Scientist: The target is a DUF551 domain-containing protein from Devosia sp. MC521.

Target sequence: MTDLRDIERLVNSADQWEPPTEAELAAAPLLEGWALIKDADDEDDLPVVMGIITGHPIVPDGTIHFGAECFAMDPDWTWIMTMARLYRLGEPIWANPGEVYGNDD

Starting minibinder: KKITFEKFEYDDDTNEWIGKGEIDENEITLRLYKVDEEDNVYKLEIKLDGNPEIINIFFDVDDEDDRELALRMAVIAFETLIKLLEKQ

Computed backbone of the complex, before any changes:
Amino acid sequence: MTDLRDIERLVNSADQWEPPTEAELAAAPLLEGWALIKDADDEDDLPVVMGIITGHPIVPDGTIHFGAECFAMDPDWTWIMTMARLYRLGEPIWANPGEVYGNDD
Amino acid sequence: KKITFEKFEYDDDTNEWIGKGEIDENEITLRLYKVDEEDNVYKLEIKLDGNPEIINIFFDVDDEDDRELALRMAVIAFETLIKLLEKQ
Repeated sequence: MTDLRDIERLVNSADQWEPPTEAELAAAPLLEGWALIKDADDEDDLPVVMGIITGHPIVPDGTIHFGAECFAMDPDWTWIMTMARLYRLGEPIWANPGEVYGNDD
Repeated sequence: KKITFEKFEYDDDTNEWIGKGEIDENEITLRLYKVDEEDNVYKLEIKLDGNPEIINIFFDVDDEDDRELALRMAVIAFETLIKLLEKQ
């Protein structure tokens, strides 16, 4: 699932990019229960982020969402930049493993 | 659980990618299509045969829209979801 080395790589890359403004963060959708996922066939090794999204202009709140390849992450894990969109981040998936999966038993 | 998945085939009549597979001998159908042109948002619908409920997954795709990129993301999303369900 999420490799902490991928998180470290993205956090270390954050200095290479202009940080998001307060306005950009306020407009960004929020991913909760997030995780970083790698495609085994992806030669570039950039992970994608997934989670339960709220505040997306198109996607309904509370649905499973995947972003594009990630290239930078806030050192405090409050936002992540992807090739398609900036996201705010809530709690990672390992904080609430059973509840984040949407277990409807 | 035995999971198999065939590659997506494009349906020119509906502008959708259709995939077929199985989970434990139950047939599944996957439908991938674009739901917004300006923000390049795609939707993957996962339907199990005999089950009226559909699992919906949404993707943000890079501004330079590429059907092959959306297909790769759909495969990643499906495989990830299956792995998450297996770890329950």

All structures and binding effects here are computed, not measured.

Step one mutates the binder with Phe58→Ile/Arg72→Lys. Phe58 rests against target Val59, Pro60 and Thr63, and its backbone hydrogen-bonds to target Ile64, His65 and Phe66. Arg72 only grazes target Asp39. What happens?

Colleague: The pair is predicted to impair binding severely, and no reliable binding geometry emerges. Losing the ring on the binder strand that pairs with the target is a plausible cause. We keep the starting sequence as the working design.

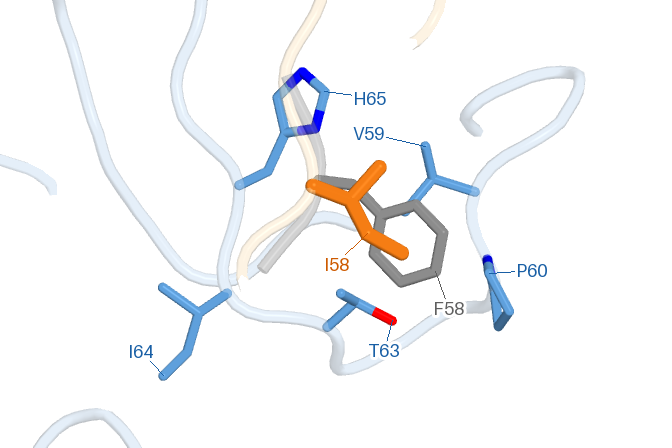
Phe58→Ile near target Val59, Pro60 and Thr63, with the old side chain gray, the new one orange and target residues blue. Each close-up shows one of several predicted models, with close polar atoms joined by dashes; only those that persist from model to model count as bonds in the text.

Scientist: What about Asp60→Phe/Leu84→Tyr? Asp60 hydrogen-bonds to target His56, His65 and Tyr87 and forms a salt bridge with Arg85. Leu84, on the binder's helix, contacts target Met1, Met50 and Tyr101.

Colleague: The predicted effect is strongly negative, with the binder's placement uncertain. Phenylalanine cannot replace a carboxylate's polar bonds, which may explain it, though Tyr84 could contribute.

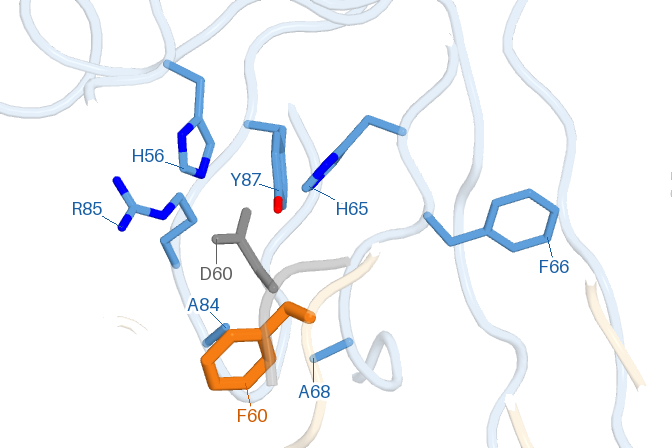
Asp60→Phe among target His56, His65, Arg85 and Tyr87.

Scientist: Next is Asp39→Ser/Asp62→Ser/Ala77→Met. The binder's loop residues Asp39 and Asp62 touch target Ile58 and Met83 respectively, and helix residue Ala77 meets target Phe66.

Colleague: This scores far below the working design. Both serines merely skim the target, and although Met77 still meets Phe66, binder Ile57 loses target Ile64. Perhaps the larger methionine disturbs the fit between helix and strand.

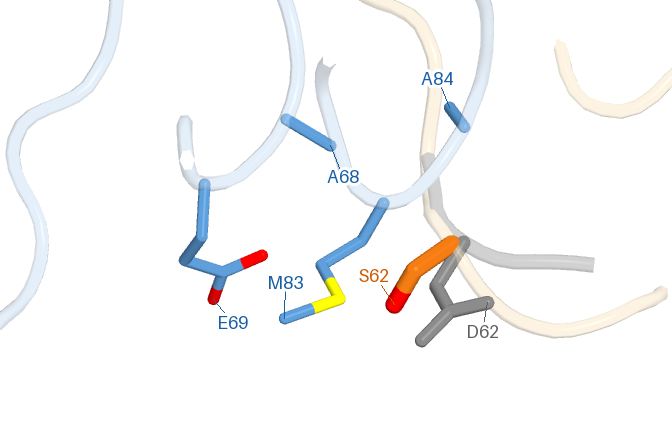
Asp62→Ser beside target Ala68, Glu69, Met83 and Ala84.

Scientist: And Val41→Leu/Phe59→Trp? Both are strand positions, with Val41 against target Ile58 and Phe59 against target Phe66.

Colleague: The variant is predicted to bind worse. Leu41 additionally reaches target Val59, while Trp59 keeps Phe66 and hydrogen-bonds to the backbone of target Gly67. These added contacts don't account for the decline.

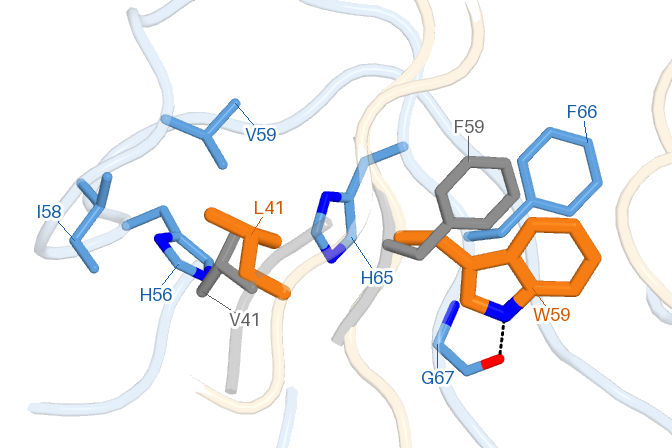
Val41→Leu/Phe59→Trp with target Ile58, Val59, Phe66 and Gly67.

Scientist: Take Phe58→Arg/Ile76→Thr/Thr80→Ser. Besides the ring beside target Pro60, this changes the helix, where Ile76 touches target Asp39 and Thr80 touches target Ile37 and Phe66.

Colleague: Predicted binding is much worse, and the complex has no dependable arrangement. Putting a charge against a largely nonpolar patch while trimming hydrophobic surface from the helix could both be costly.

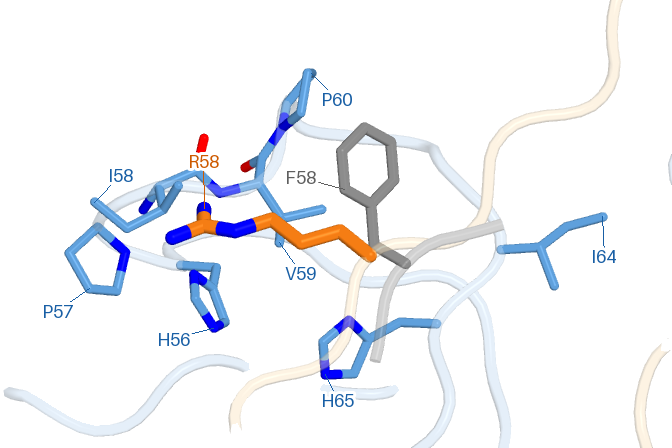
Phe58→Arg overlaid on the working design's pose, near target Ile58, Val59 and Pro60.

Scientist: How about Ile57→Tyr/Arg72→Lys? Ile57 lies against target Ile64 and Phe66, and Arg72 brushes target Asp39.

Colleague: The predicted effect is negative. Lys72 gains a salt bridge with target Asp45, but Tyr57 retains only Ile64, and binder Phe58 loses target Thr63. Tyrosine may be too bulky to sit where isoleucine does.

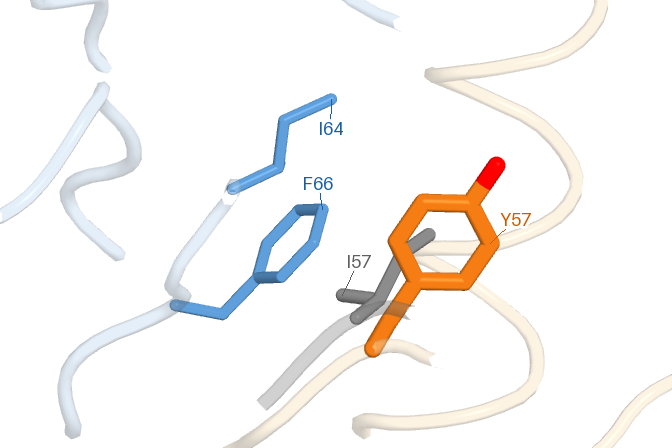
Ile57→Tyr beside target Ile64 and Phe66.

Scientist: Now Phe58→Lys/Asp62→Glu/Ile76→Ser, at the binder positions touching target Val59, Pro60 and Thr63, then Met83, then Asp39.

Colleague: It scores far below the working design, without a trustworthy placement. Lysine, like arginine, probably suits the surface around target Val59 and Pro60 poorly, although its effect isn't separated from the other mutations.

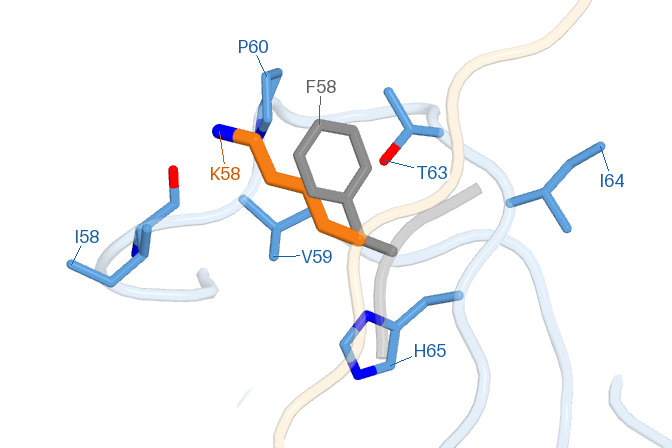
Phe58→Lys overlaid on the working design's pose, near target Val59, Pro60 and Thr63.

Scientist: What does Asp60→Trp/Leu84→Ile do? It replaces the partner of target His56, His65, Arg85 and Tyr87, and the leucine against target Met1, Met50 and Tyr101.

Colleague: It is predicted to impair binding heavily, leaving the docking unresolved. The mutation at 84 is conservative, so suspicion falls on placing a large, uncharged ring in that polar site.

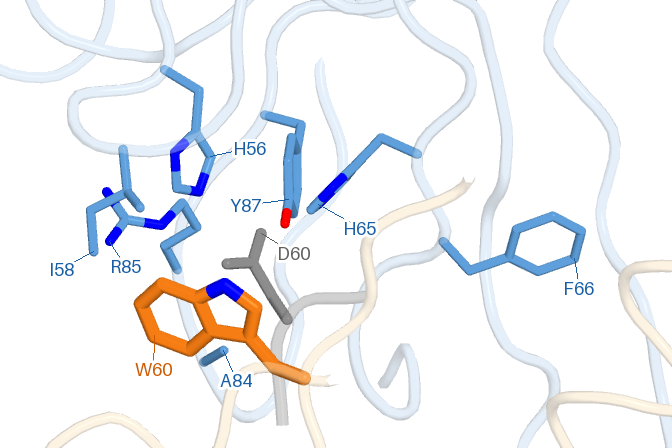
Asp60→Trp among target His56, His65, Arg85 and Tyr87.

Scientist: Consider Phe59→Lys/Thr80→Phe. Both original residues touch target Phe66, and Thr80 also touches Ile37.

Colleague: That is predicted to bind worse. Lys59 keeps Phe66 and hydrogen-bonds to the target's Gly67 backbone. Phe80 meets target Met50 and Ile64 instead of its old partners, which binder Ile76 picks up. The large ring may be shifting the helix.

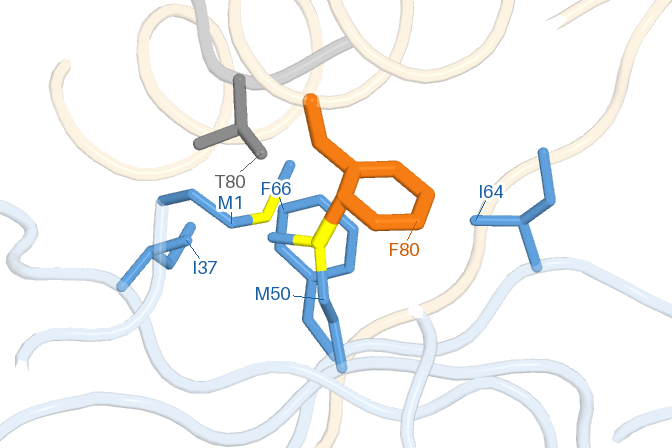
Thr80→Phe with target Ile37, Met50, Ile64 and Phe66.

Scientist: And Phe58→Asn/Phe59→Val/Asp62→Tyr? The two rings contact target Val59, Pro60, Thr63 and Phe66 between them, and Asp62 contacts Met83.

Colleague: The combination scores below the working design. Asn58 preserves the strand pairing and hydrogen-bonds to target Thr63, but loses Pro60. Binder Val59 hardly reaches Phe66, while Tyr62 spans target Met83 and Ala84. The gains apparently fail to offset the lost packing.

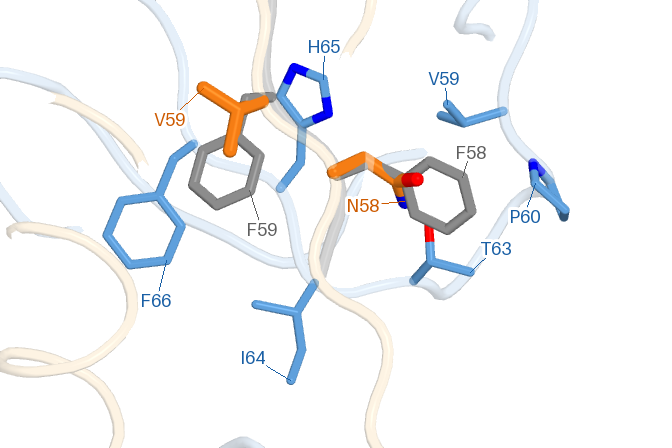
Phe58→Asn/Phe59→Val beside target Val59, Pro60, Thr63 and Phe66.

Scientist: Then there's Asp60→Arg/Val61→Asn. Asp60 holds the salt bridge to target Arg85, and Val61 has only a faint contact with target Ala84.

Colleague: The predicted effect is sharply negative, and no convincing complex forms. Reversing the charge would set an arginine against target Arg85, so repulsion is a likely contributor.

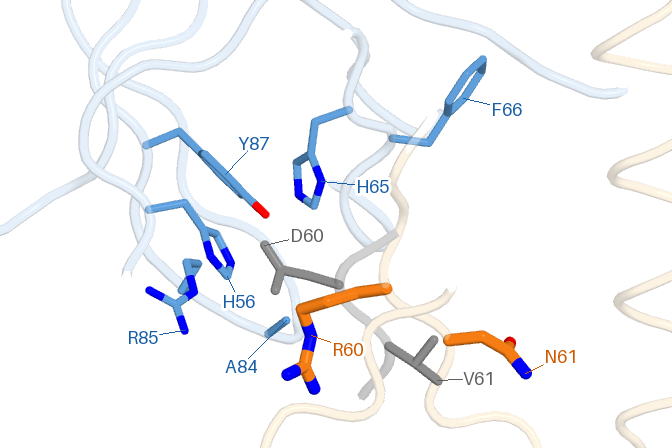
Asp60→Arg/Val61→Asn near target His56, His65, Ala84 and Arg85.

Scientist: What if the residues stay hydrophobic, with Val41→Leu/Phe58→Met? Val41 touches target Ile58, and Phe58 touches target Val59, Pro60 and Thr63.

Colleague: This is predicted to bind far worse. Leu41 again adds target Val59, and Met58 keeps the backbone bonds but misses Pro60. Binder Asp60 also sits less snugly against target His56. A flexible chain may be a poor substitute for a flat ring.

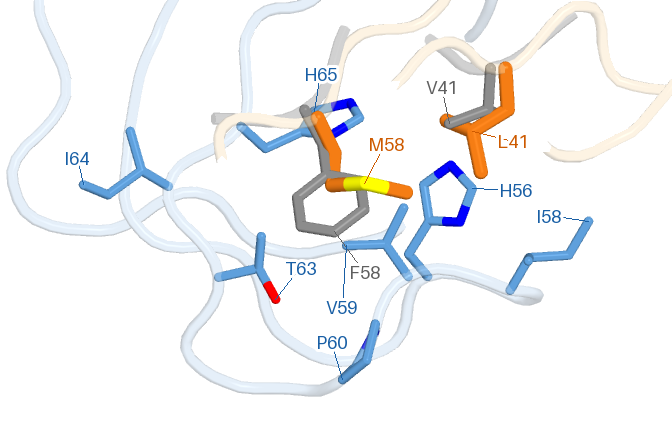
Phe58→Met/Val41→Leu with target Ile58, Val59, Pro60 and Thr63.

Scientist: How does Val41→Ile/Phe59→Tyr/Ile76→Pro fare? The originals contact target Ile58, Phe66 and Asp39, respectively.

Colleague: It is predicted to impair binding. Ile41 and Tyr59 keep their partners, but Pro76 makes no lasting contact. Binder Asp60 loses its hydrogen bond to target His65, and binder Asp66 approaches the like-charged target Glu69. Proline may distort the helix.

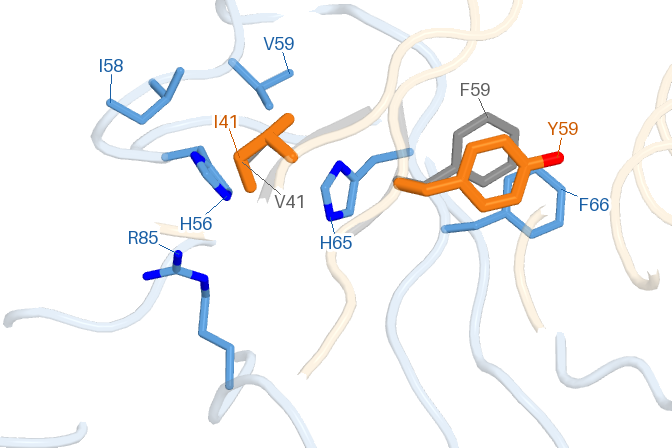
Val41→Ile/Phe59→Tyr beside target Ile58 and Phe66.

Scientist: Next, Phe58→Leu/Arg72→Lys changes the ring over target Val59, Pro60 and Thr63, and the arginine that skims target Asp39.

Colleague: It scores far below the working design. Leu58 keeps Val59, Thr63 and the backbone bonds but loses Pro60, and Lys72 has no stable partner. Hydrophobicity alone seems insufficient at 58.

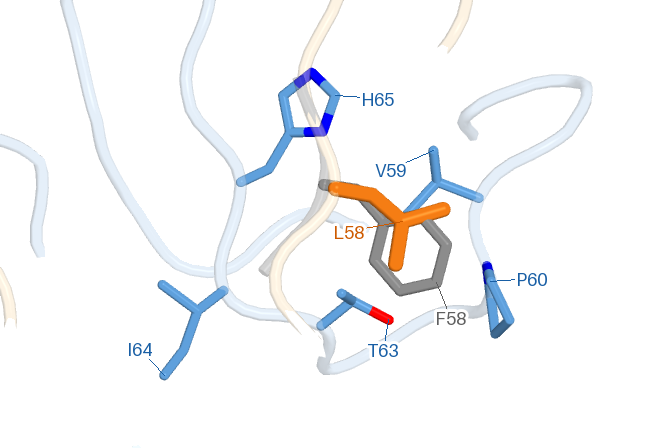
Phe58→Leu near target Val59, Pro60 and Thr63.

Scientist: What about Phe59→Tyr/Asp60→Glu? Phe59 leans on target Phe66, and Asp60 bonds to target His56, His65, Arg85 and Tyr87.

Colleague: The predicted effect is negative. Tyr59 retains Phe66. Glu60 keeps the salt bridge and the bonds to His56 and Tyr87, and adds a backbone bond to target Ala68, but loses His65. Side-chain length probably matters here as well as charge.

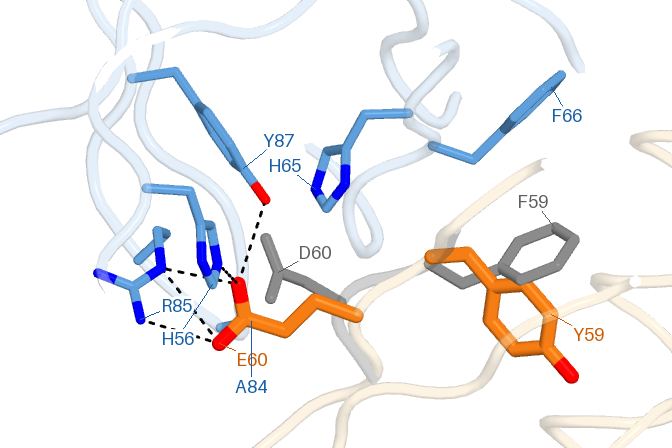
Asp60→Glu/Phe59→Tyr among target His56, His65, Phe66, Arg85 and Tyr87.

Scientist: And Asp13→Asn/Phe59→Met? Asp13 sits in a loop with no persistent target contact, and Phe59 lies against target Phe66.

Colleague: The pair is predicted to improve binding, so both mutations enter the working design. Asn13 still has no steady partner, and Met59 only brushes target His65 and Phe66. The contacts don't explain the gain, and neither mutation can be credited alone.

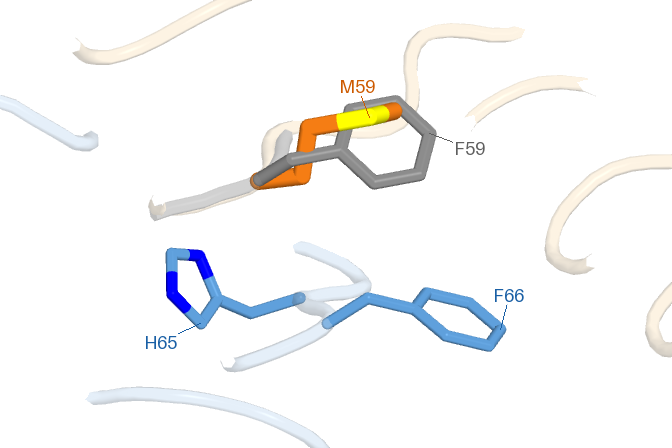
Phe59→Met beside target His65 and Phe66.

Scientist: On that background comes Phe58→Tyr/Asp62→Ala/Leu81→Val. Phe58 covers target Val59, Pro60 and Thr63, Asp62 touches Met83, and helix residue Leu81 now only grazes target Ile64.

Colleague: This scores above the working design, and all three are carried forward. Tyr58 preserves the ring's contacts and the backbone bonds, Ala62 keeps Met83, and Val81 settles against target Ile64 and Phe66. Closer helix packing with the ring retained may be the reason, though the individual effects are unknown.

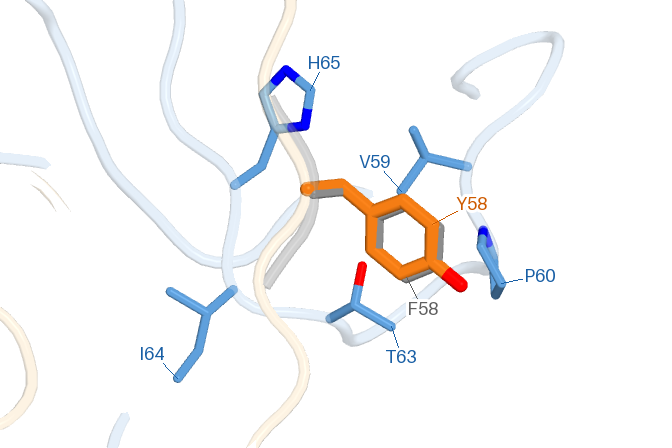
Phe58→Tyr near target Val59, Pro60 and Thr63.

Scientist: What of Tyr58→Met/Asp60→Thr/Thr80→Ile? Tyr58 has those same partners, Asp60 anchors the polar site around target Arg85, and Thr80 now touches target Met1, Ile37, Met50 and Phe66.

Colleague: It is predicted to bind worse. Met58 keeps the contacts, including Pro60 this time, and Ile80 loses only Met1. Thr60 retains just its backbone pairing with target Phe66, so the vanished polar network is a likely cause.

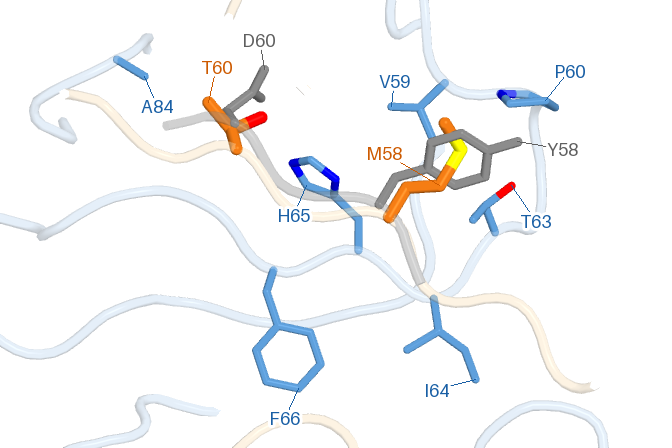
Tyr58→Met/Asp60→Thr with target Val59, Pro60, Thr63, His65 and Phe66.

Scientist: Which design comes out best overall?

Colleague: The one carrying Asp13→Asn/Phe58→Tyr/Phe59→Met/Asp62→Ala/Leu81→Val. It is predicted to bind better than the start, with a confidently modelled interface.

Final sequence: KKITFEKFEYDDNTNEWIGKGEIDENEITLRLYKVDEEDNVYKLEIKLDGNPEIINIYMDVADEDDRELALRMAVIAFETVIKLLEKQ

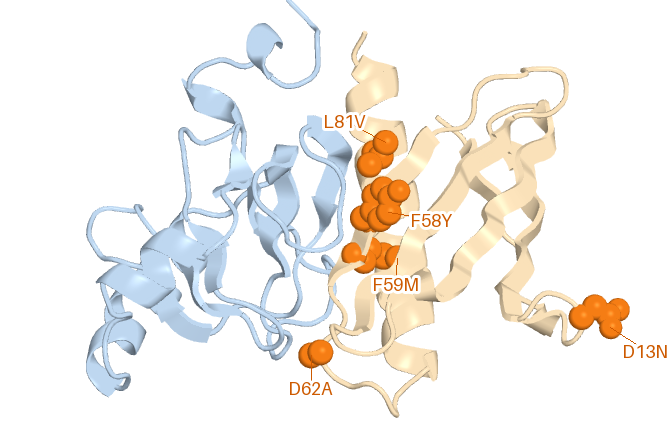
The final complex, with the target pale blue, the binder pale orange and side chains that differ from the start as orange spheres.

Scientist: So what does this target want from a binder?

Colleague: The predictions favor a strand that pairs with the target's backbone from Ile64 to Phe66. On it, binder position 58 does best with an aromatic ring, phenylalanine or tyrosine, against target Val59, Pro60 and Thr63. Position 60 does best with aspartate, engaging target His56, His65, Arg85 and Tyr87. Methionine is accommodated between them.

Around that strand, they favor modestly sized, mostly nonpolar side chains. Binder Ile57, Ala77 and Val81 cover target Ile64 and Phe66, Thr80 and Leu84 meet Met1 and Met50, Val41 meets Ile58, and Ala62 meets Met83.

They argue against nonaromatic residues at 58, replacing Asp60 even with glutamate, bulkier residues at 57, 77 or 80, and proline in the helix. Since mutations always came in groups, the repeated patterns at 58 and 60 are the firmest guidance.